# Designing a minibinder against a DUF4440 domain-containing protein

The target was a DUF4440 domain-containing protein from Rhodobacterales.

Target sequence: MTDTKDCAALQAREHARCAALMAGDAEALDPMLADDLVHIHLNGMADGKASYLAGVRDAYRFRGLSRGDLTIRSYGDFAVMTGPLSQQLEVLSTGQVMDVRAMTTQTWLRQSGEWVLNTCHSTPLQS

Starting minibinder: GRRYRFELVEDEDEVRLYAYDERGEVVLEARGESFEKFRRLKEALERGEDTKELREFLKYSAINFRELRR

Predicted complex (target, then binder):
Amino acid sequence: MTDTKDCAALQAREHARCAALMAGDAEALDPMLADDLVHIHLNGMADGKASYLAGVRDAYRFRGLSRGDLTIRSYGDFAVMTGPLSQQLEVLSTGQVMDVRAMTTQTWLRQSGEWVLNTCHSTPLQS
Amino acid sequence: GRRYRFELVEDEDEVRLYAYDERGEVVLEARGESFEKFRRLKEALERGEDTKELREFLKYSAINFRELRR
């Protein structure tokens, strides 16, 4: 059963996470991520927390990042979030900008009263 | 194995790189301002070069790096 308070908190946390990504602010992002984060990219490659943060710091910049309607189901200290993602990602070394549209599945853990991202898996969408 | 077809398209203000899968579906679209950089990127993709730069670029595409190598 999804708690309305949990839903609001998770919505707020995901929007804060997207804002940190838009700012390229790995320091702001760090406390929003579980230490054992697994981030699975569109091509199936997986990053842990340190590699993911290094990418945010040094490899990419988001020119645009938005979420559509998020579906949230919470189960105590665990939650699942699904929904669309639209982003314009700049690869800093080359200056290429990629338009990416995907559906994401994210899992969250409540640790010390705060929701942190545990897993993110993206599947590409066709326009 | 999977095969991708790559296409460069140049407009007045930007260059776009498209990748199409075996069914003709677009699985990658990238845009930028430099035709020369995109030409080099297209060539690297076609050759399946195993570089850090290409691996980072591919993370945000539907293209699996292993499918580029033969």
């Amino acid at each position: 059963m999804t708690d309305t308070k949990d839903c609001a908190a998770l919505q707020a946390r995901e929007h804060a996470r997207c804002a940190a990504l838009m700012a390229g602010d790995a320091e702001a992002l760090d406390p929003m991520l579980a230490d054992d984060l697994v981030h699975i990219h569109l091509n199936g490659m997986a990053d842990g927390k340190a590699s993911y943060l290094a990418g945010v710091r040094d490899a990419y910049r988001f020119r645009g990042l938005s979420r559509g309607d998020l579906t949230i189901r919470s189960y105590g200290d665990f939650a699942v979030m699904t929904g669309p993602l639209s982003q314009q990602l700049e690869v800093l070394s080359t200056g290429q900008v990629m338009d990416v549209r995907a559906m994401t599945t994210q899992t969250w853990l409540r640790q010390s009263g705060e929701w942190v991202l545990n897993t993110c898996h993206s599947t590409p969408l066709q326009s | 194995g999977r095969r991708y077809r790559f296409e460069l398209v140049e407009d007045e203000d930007e260059v776009r790189l498209y990748a199409y899968d075996e069914r003709g579906e677009v699985v990658l679209e990238a845009r930028g301002e430099s035709f020369e950089k995109f030409r080099r990127l297209k060539e690297a993709l076609e050759r399946g070069e195993d570089t850090k730069e290409l691996r980072e670029f591919l993370k945000y595409s539907a293209i699996n790096f292993r499918e580029l190598r033969r």

All structures and outcomes here came from computer predictions assessed at the interface, not from measurements.

## Round 1: K37L/A62D

With K37L/A62D, the binder was predicted to bind worse than the starting design, our first reference. Its Lys37 had only grazed target Thr94 and Gln96, while its Ala62 had rested against target Pro124. The variant could not be placed with confidence, so its contacts were unknown. Aspartate may have been a poor partner for the nonpolar proline ring, though either replacement could have been responsible.

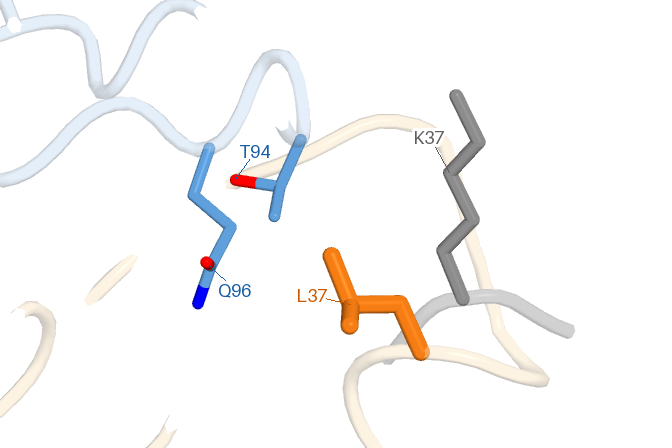
K37L near target Thr94 and Gln96, with the old side chain in gray, the new one in orange and target residues in blue. Here and below, any dashes link polar atoms that lie close in one sampled model; only those that persist from model to model count as bonds in the text.

## Round 2: A30G/R31E

Predicted affinity fell with A30G/R31E, and no reliable pose emerged. On the binder's third strand, Ala30 had made little contact, but Arg31 had formed a backbone hydrogen bond with target Val97 and a salt bridge with target Asp99. Glutamate probably turned that attraction into repulsion, and flexible glycine may have loosened the strand.

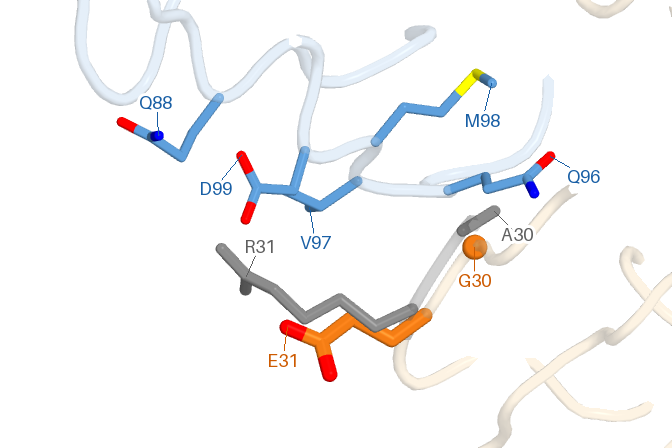
A30G/R31E beside target Gln96, Val97, Met98 and Asp99.

## Round 3: F38L/Y60L

F38L/Y60L was predicted to bind better. In the first helix, Leu38 lay against target Gln96 just as phenylalanine had. In the second, Leu60 gave up tyrosine's contact with target His41 but kept those with the target's Tyr60, Leu89 and Met98, a largely nonpolar patch that may suit a compact aliphatic side chain.

Elsewhere, binder Arg16 gained a salt bridge to target Asp99, and binder Asn64 lost its hydrogen bond to target Asn43. The leucines' contributions could not be separated, and both entered the new reference.

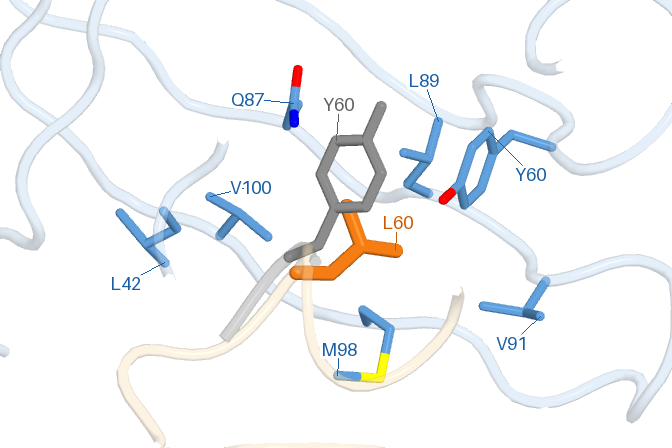
Y60L among target Tyr60, Leu89, Val91, Met98 and Val100.

## Round 4: E29S/I63D

By the model, E29S/I63D was far less likely to bind, and its position on the target was uncertain. Binder Glu29 had shared a backbone hydrogen bond with target Asp99 despite their like charges, so serine should have relieved some repulsion. Aspartate may instead have disturbed the binder loop where Ile63 had brushed target Asn43, but so light a contact hardly explained the drop.

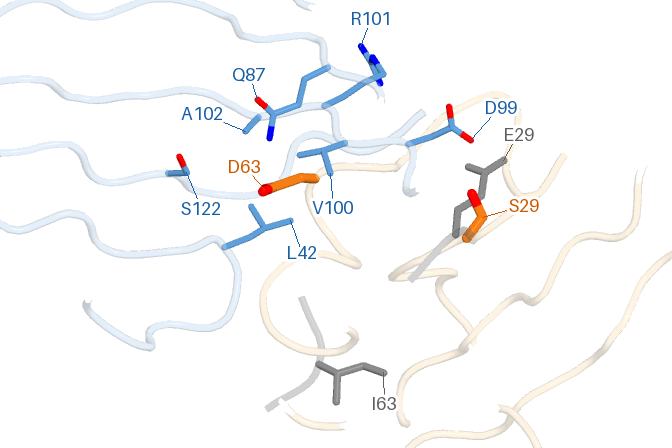
E29S/I63D laid onto the reference pose, near target Leu42, Asp99 and Arg101.

## Round 5: E29P/L60Y

E29P/L60Y was expected to be a much weaker binder and gave no dependable pose. Proline lacks an amide hydrogen and fits poorly within strands, so it probably disrupted the backbone pairing of binder position 29 with target Asp99. Restoring tyrosine at binder position 60 also undid part of round 3, which may have added to the loss.

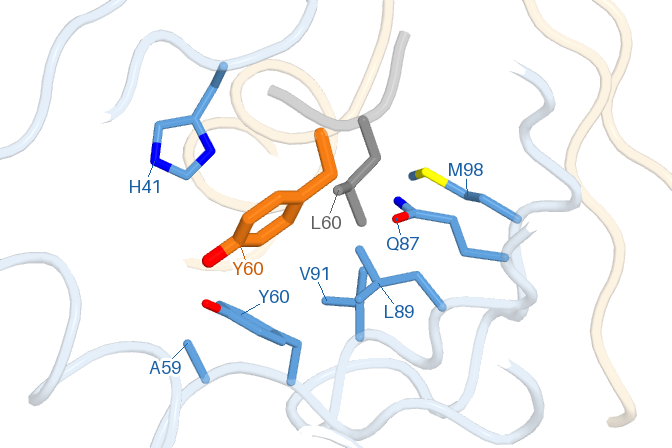
L60Y beside target His41, Tyr60, Leu89 and Met98.

## Round 6: E29S/R31Y

Predicted affinity was about unchanged with E29S/R31Y, so the reference stayed. Binder Ser29 kept the backbone bond to target Asp99 without the charge conflict. Binder Tyr31 lost the salt bridge, but kept the backbone bond to target Val97 and lay against both Val97 and Asp99. Losing one repulsion and one attraction may have roughly balanced out.

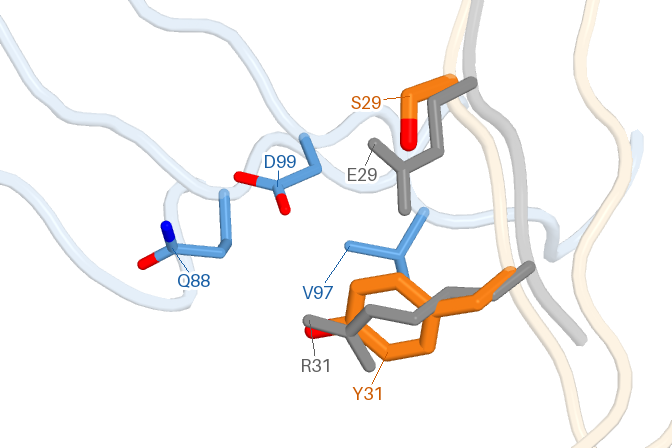
E29S/R31Y alongside target Gln88, Val97 and Asp99.

## Round 7: E56L/R66E

The binder carrying E56L/R66E was predicted to bind far better. In its second helix, Glu56 had hydrogen-bonded to target Tyr60. Leu56 nestled against target Ala59 and Tyr60 while bonding to the tyrosine through its backbone, plausibly adding nonpolar packing without sacrificing a polar link.

Binder Glu25 also reached target Gln126, and binder Lys37 and Glu53 gained hydrogen bonds to target Thr94 and Ser93, respectively. Position 66 had no lasting target contact before or after, making leucine the likelier contributor, though it was not tested alone. Both replacements were carried forward.

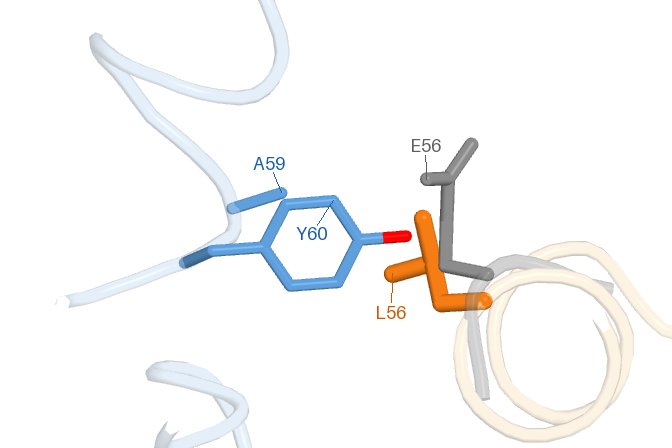
E56L next to target Ala59 and Tyr60.

## Round 8: L28R/L60A

Predicted affinity dropped sharply with L28R/L60A, and the model found no convincing placement. Both binder leucines had touched target Met98, with Leu60 also reaching target Tyr60 and Leu89. Arginine brought a charge to this greasy surface, while alanine was probably too small to cover it.

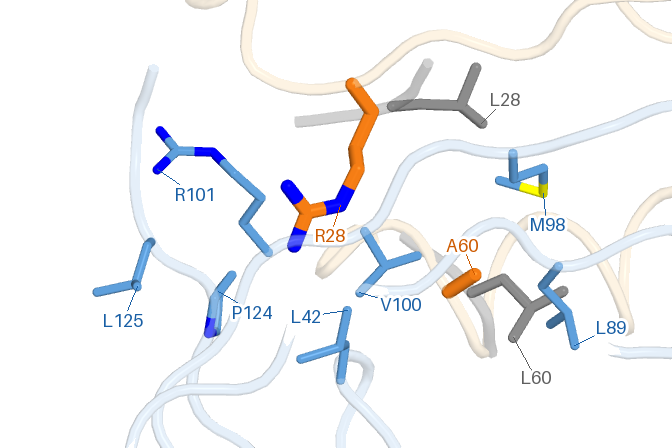
L28R/L60A around target Leu89, Met98 and Val100.

## Round 9: E29P/A62L

E29P/A62L was much less likely to bind, by the model, and again lacked a trustworthy pose. As in round 5, proline probably broke the binder strand's pairing with target Asp99. Leucine may also have crowded the spot where binder Ala62 had met target Pro124.

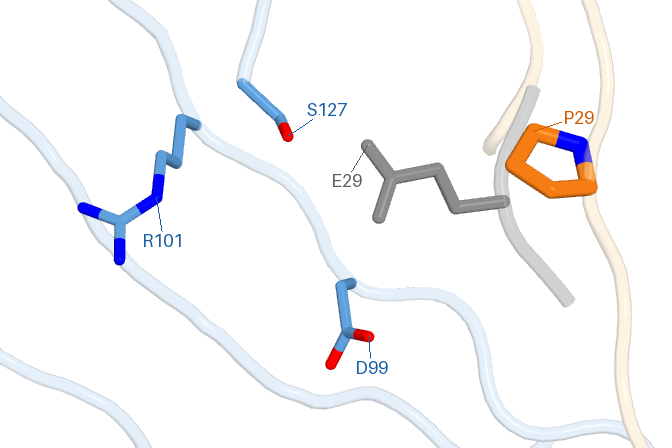
E29P near target Asp99, Arg101 and Ser127.

## Round 10: E25L/F57Q

E25L/F57Q was predicted to bind much worse, leaving the pose unresolved. Binder Phe57 had spread across target Val91, Thr94, Gln96 and Met98, and polar glutamine was probably a poor substitute for that broad ring. The loop contact between binder Glu25 and target Gln126 may have suffered too.

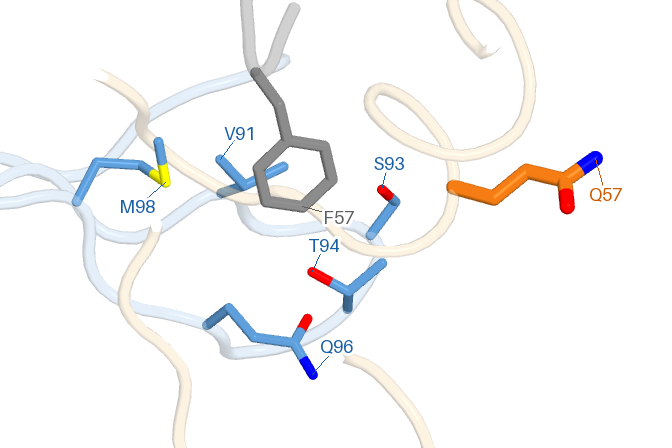
F57Q laid onto the reference pose, beside target Val91, Thr94, Gln96 and Met98.

## Round 11: E29S/N64D

With E29S/N64D, predicted affinity rose. Binder Ser29 preserved the backbone bond to target Asp99 while removing the neighboring negative charge. Neither Asn64 nor Asp64 touched the target consistently. Elsewhere, binder Leu56 reached target Val91 and binder Lys59 regained a backbone bond with target Leu42, while binder Ile63 lost one to target Asn43.

Charge relief was a plausible explanation, although E29S had brought no net gain with its partners in rounds 4 and 6. This pair joined the reference.

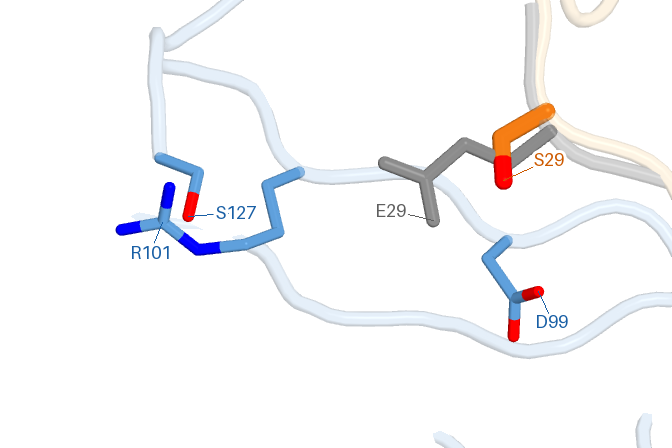
E29S near target Asp99, Arg101 and Ser127.

## Round 12: A30L/L38I

A30L/L38I was expected to be a far weaker binder. Where binder Ala30 had barely reached the target, leucine pressed against target Gln96 and Met98, and binder Ile38 kept its position's Gln96 contact. However, binder Leu28 lost touch with target Met98, and binder Arg31 no longer packed against target Asp99. The extra bulk may have nudged the strand out of place.

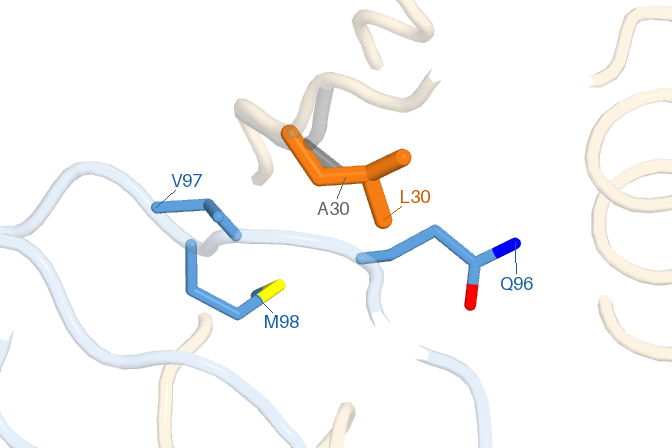
A30L against target Gln96, Val97 and Met98.

## Round 13: S29D/E53D

The model made S29D/E53D less likely to bind. Binder Asp29 retained the backbone bond but put a negative charge back beside target Asp99. In the binder's second helix, the shorter Asp53 still hydrogen-bonded to target Ser93 but no longer rested on Thr94. Both changes plausibly cost something.

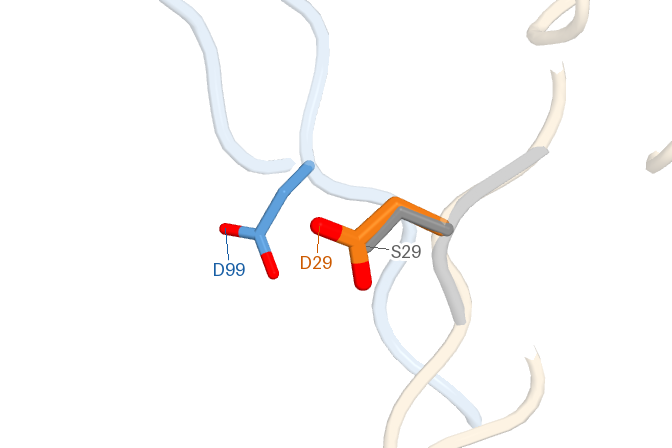
S29D next to target Asp99.

## Round 14: A30L/R31M

Predicted affinity fell steeply with A30L/R31M, and no pose was credible. Methionine could not reproduce binder Arg31's salt bridge with target Asp99. Round 6 had tolerated losing that bridge, however, so suspicion also fell on binder Leu30, shared with the large decline in round 12.

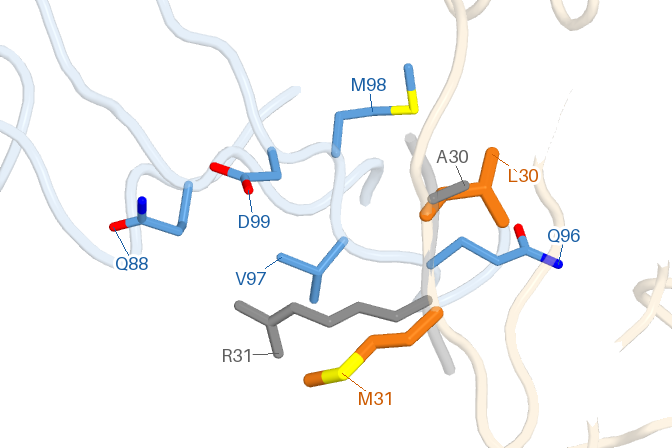
A30L/R31M beside target Gln96, Val97, Met98 and Asp99.

## Round 15: F57V/K59E

F57V/K59E was predicted to bind worse. Binder Val57 reached only target Met98, losing Val91, Thr94 and Gln96. Binder Glu59 swapped lysine's salt bridge with target Asp47 for a like-charge encounter and lost contact with target Met45. Its new hydrogen bond to target Tyr60 apparently did not compensate, and binder Glu53 and Leu56 also lost hydrogen bonds.

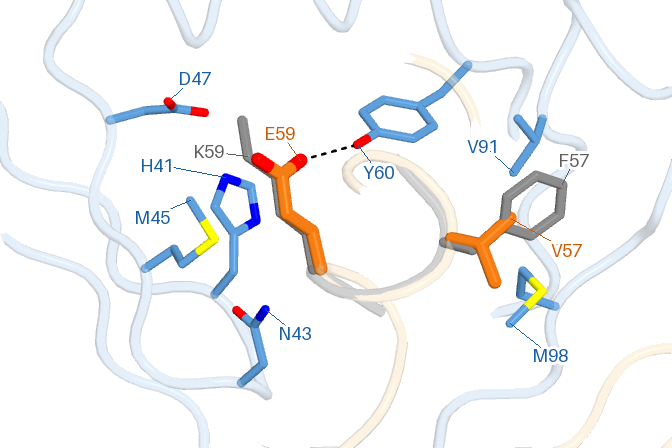
F57V/K59E among target His41, Met45, Asp47, Tyr60, Val91 and Met98.

## Round 16: R31A/S61T

R31A/S61T was expected to be a much weaker binder. Its Ala31 kept the backbone bond to target Val97 but lost arginine's packing and salt bridge. Its Thr61 kept serine's backbone bond to target Asn43. Binder Glu53 and Phe57 also lost their contacts with the target's Ser93–Thr94 loop, suggesting a shift beyond the replaced positions.

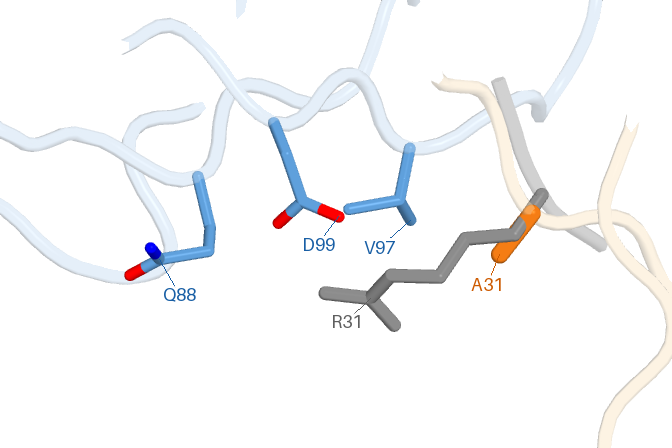
R31A near target Gln88, Val97 and Asp99.

## Round 17: R31A/L56K

Predicted affinity declined with R31A/L56K. Binder Ala31 again retained only its backbone bond, and binder Glu53 lost contact with target Thr94. Binder Lys56 preserved leucine's contacts with target Ala59, Tyr60 and Val91, probably through its long hydrocarbon stem. That pointed toward the missing arginine as the main cost, though neither replacement was isolated.

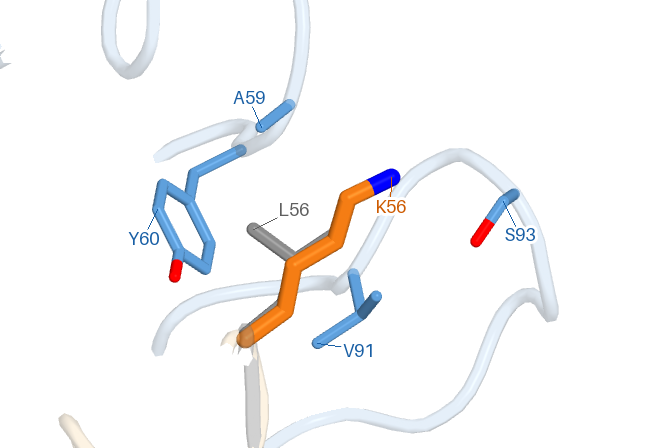
L56K against target Ala59, Tyr60 and Val91.

## The resulting design

The round 11 design was the best overall, carrying E29S/F38L/E56L/Y60L/N64D/R66E. It had a confidently modelled interface and was predicted to bind far better than the start.

Final sequence: GRRYRFELVEDEDEVRLYAYDERGEVVLSARGESFEKLRRLKEALERGEDTKELRLFLKLSAIDFEELRR

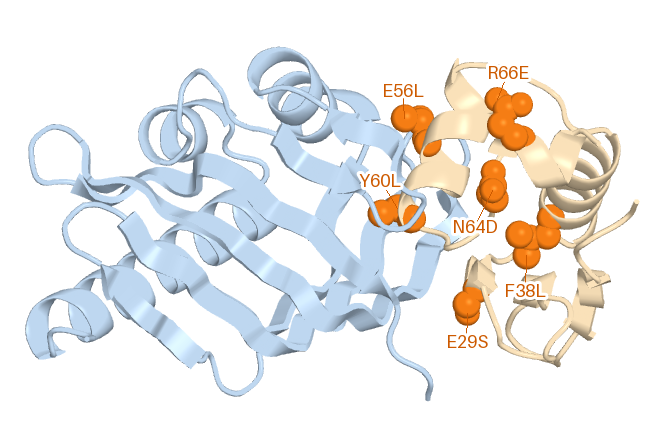
The final complex, with the target in pale blue, the binder in pale orange and side chains that differ from the start as orange spheres.

## What this target wants from a binder

The predictions favored nonpolar coverage of the target's Ala59, Tyr60, Leu89, Val91 and Met98, supplied by binder Leu28, Leu56, Phe57 and Leu60. Designs with smaller or more polar side chains at binder positions 57 and 60 fared worse, although replacements always came in pairs.

They also favored a binder strand paired with target Val97 and Asp99. That meant neutral serine at position 29 rather than an acid or proline, alanine at 30 rather than glycine or leucine, and a large side chain at 31, with arginine retained and tyrosine apparently tolerated.

Around this core, the favored binder kept Lys59 opposite target Asp47, Glu53 reaching target Ser93 and Thr94, small Ala62 against target Pro124, and backbone bonds to target Leu42 and Asn43. The predictions argued against negative charges facing target Asp47 or Asp99, and against extra bulk that displaced existing contacts.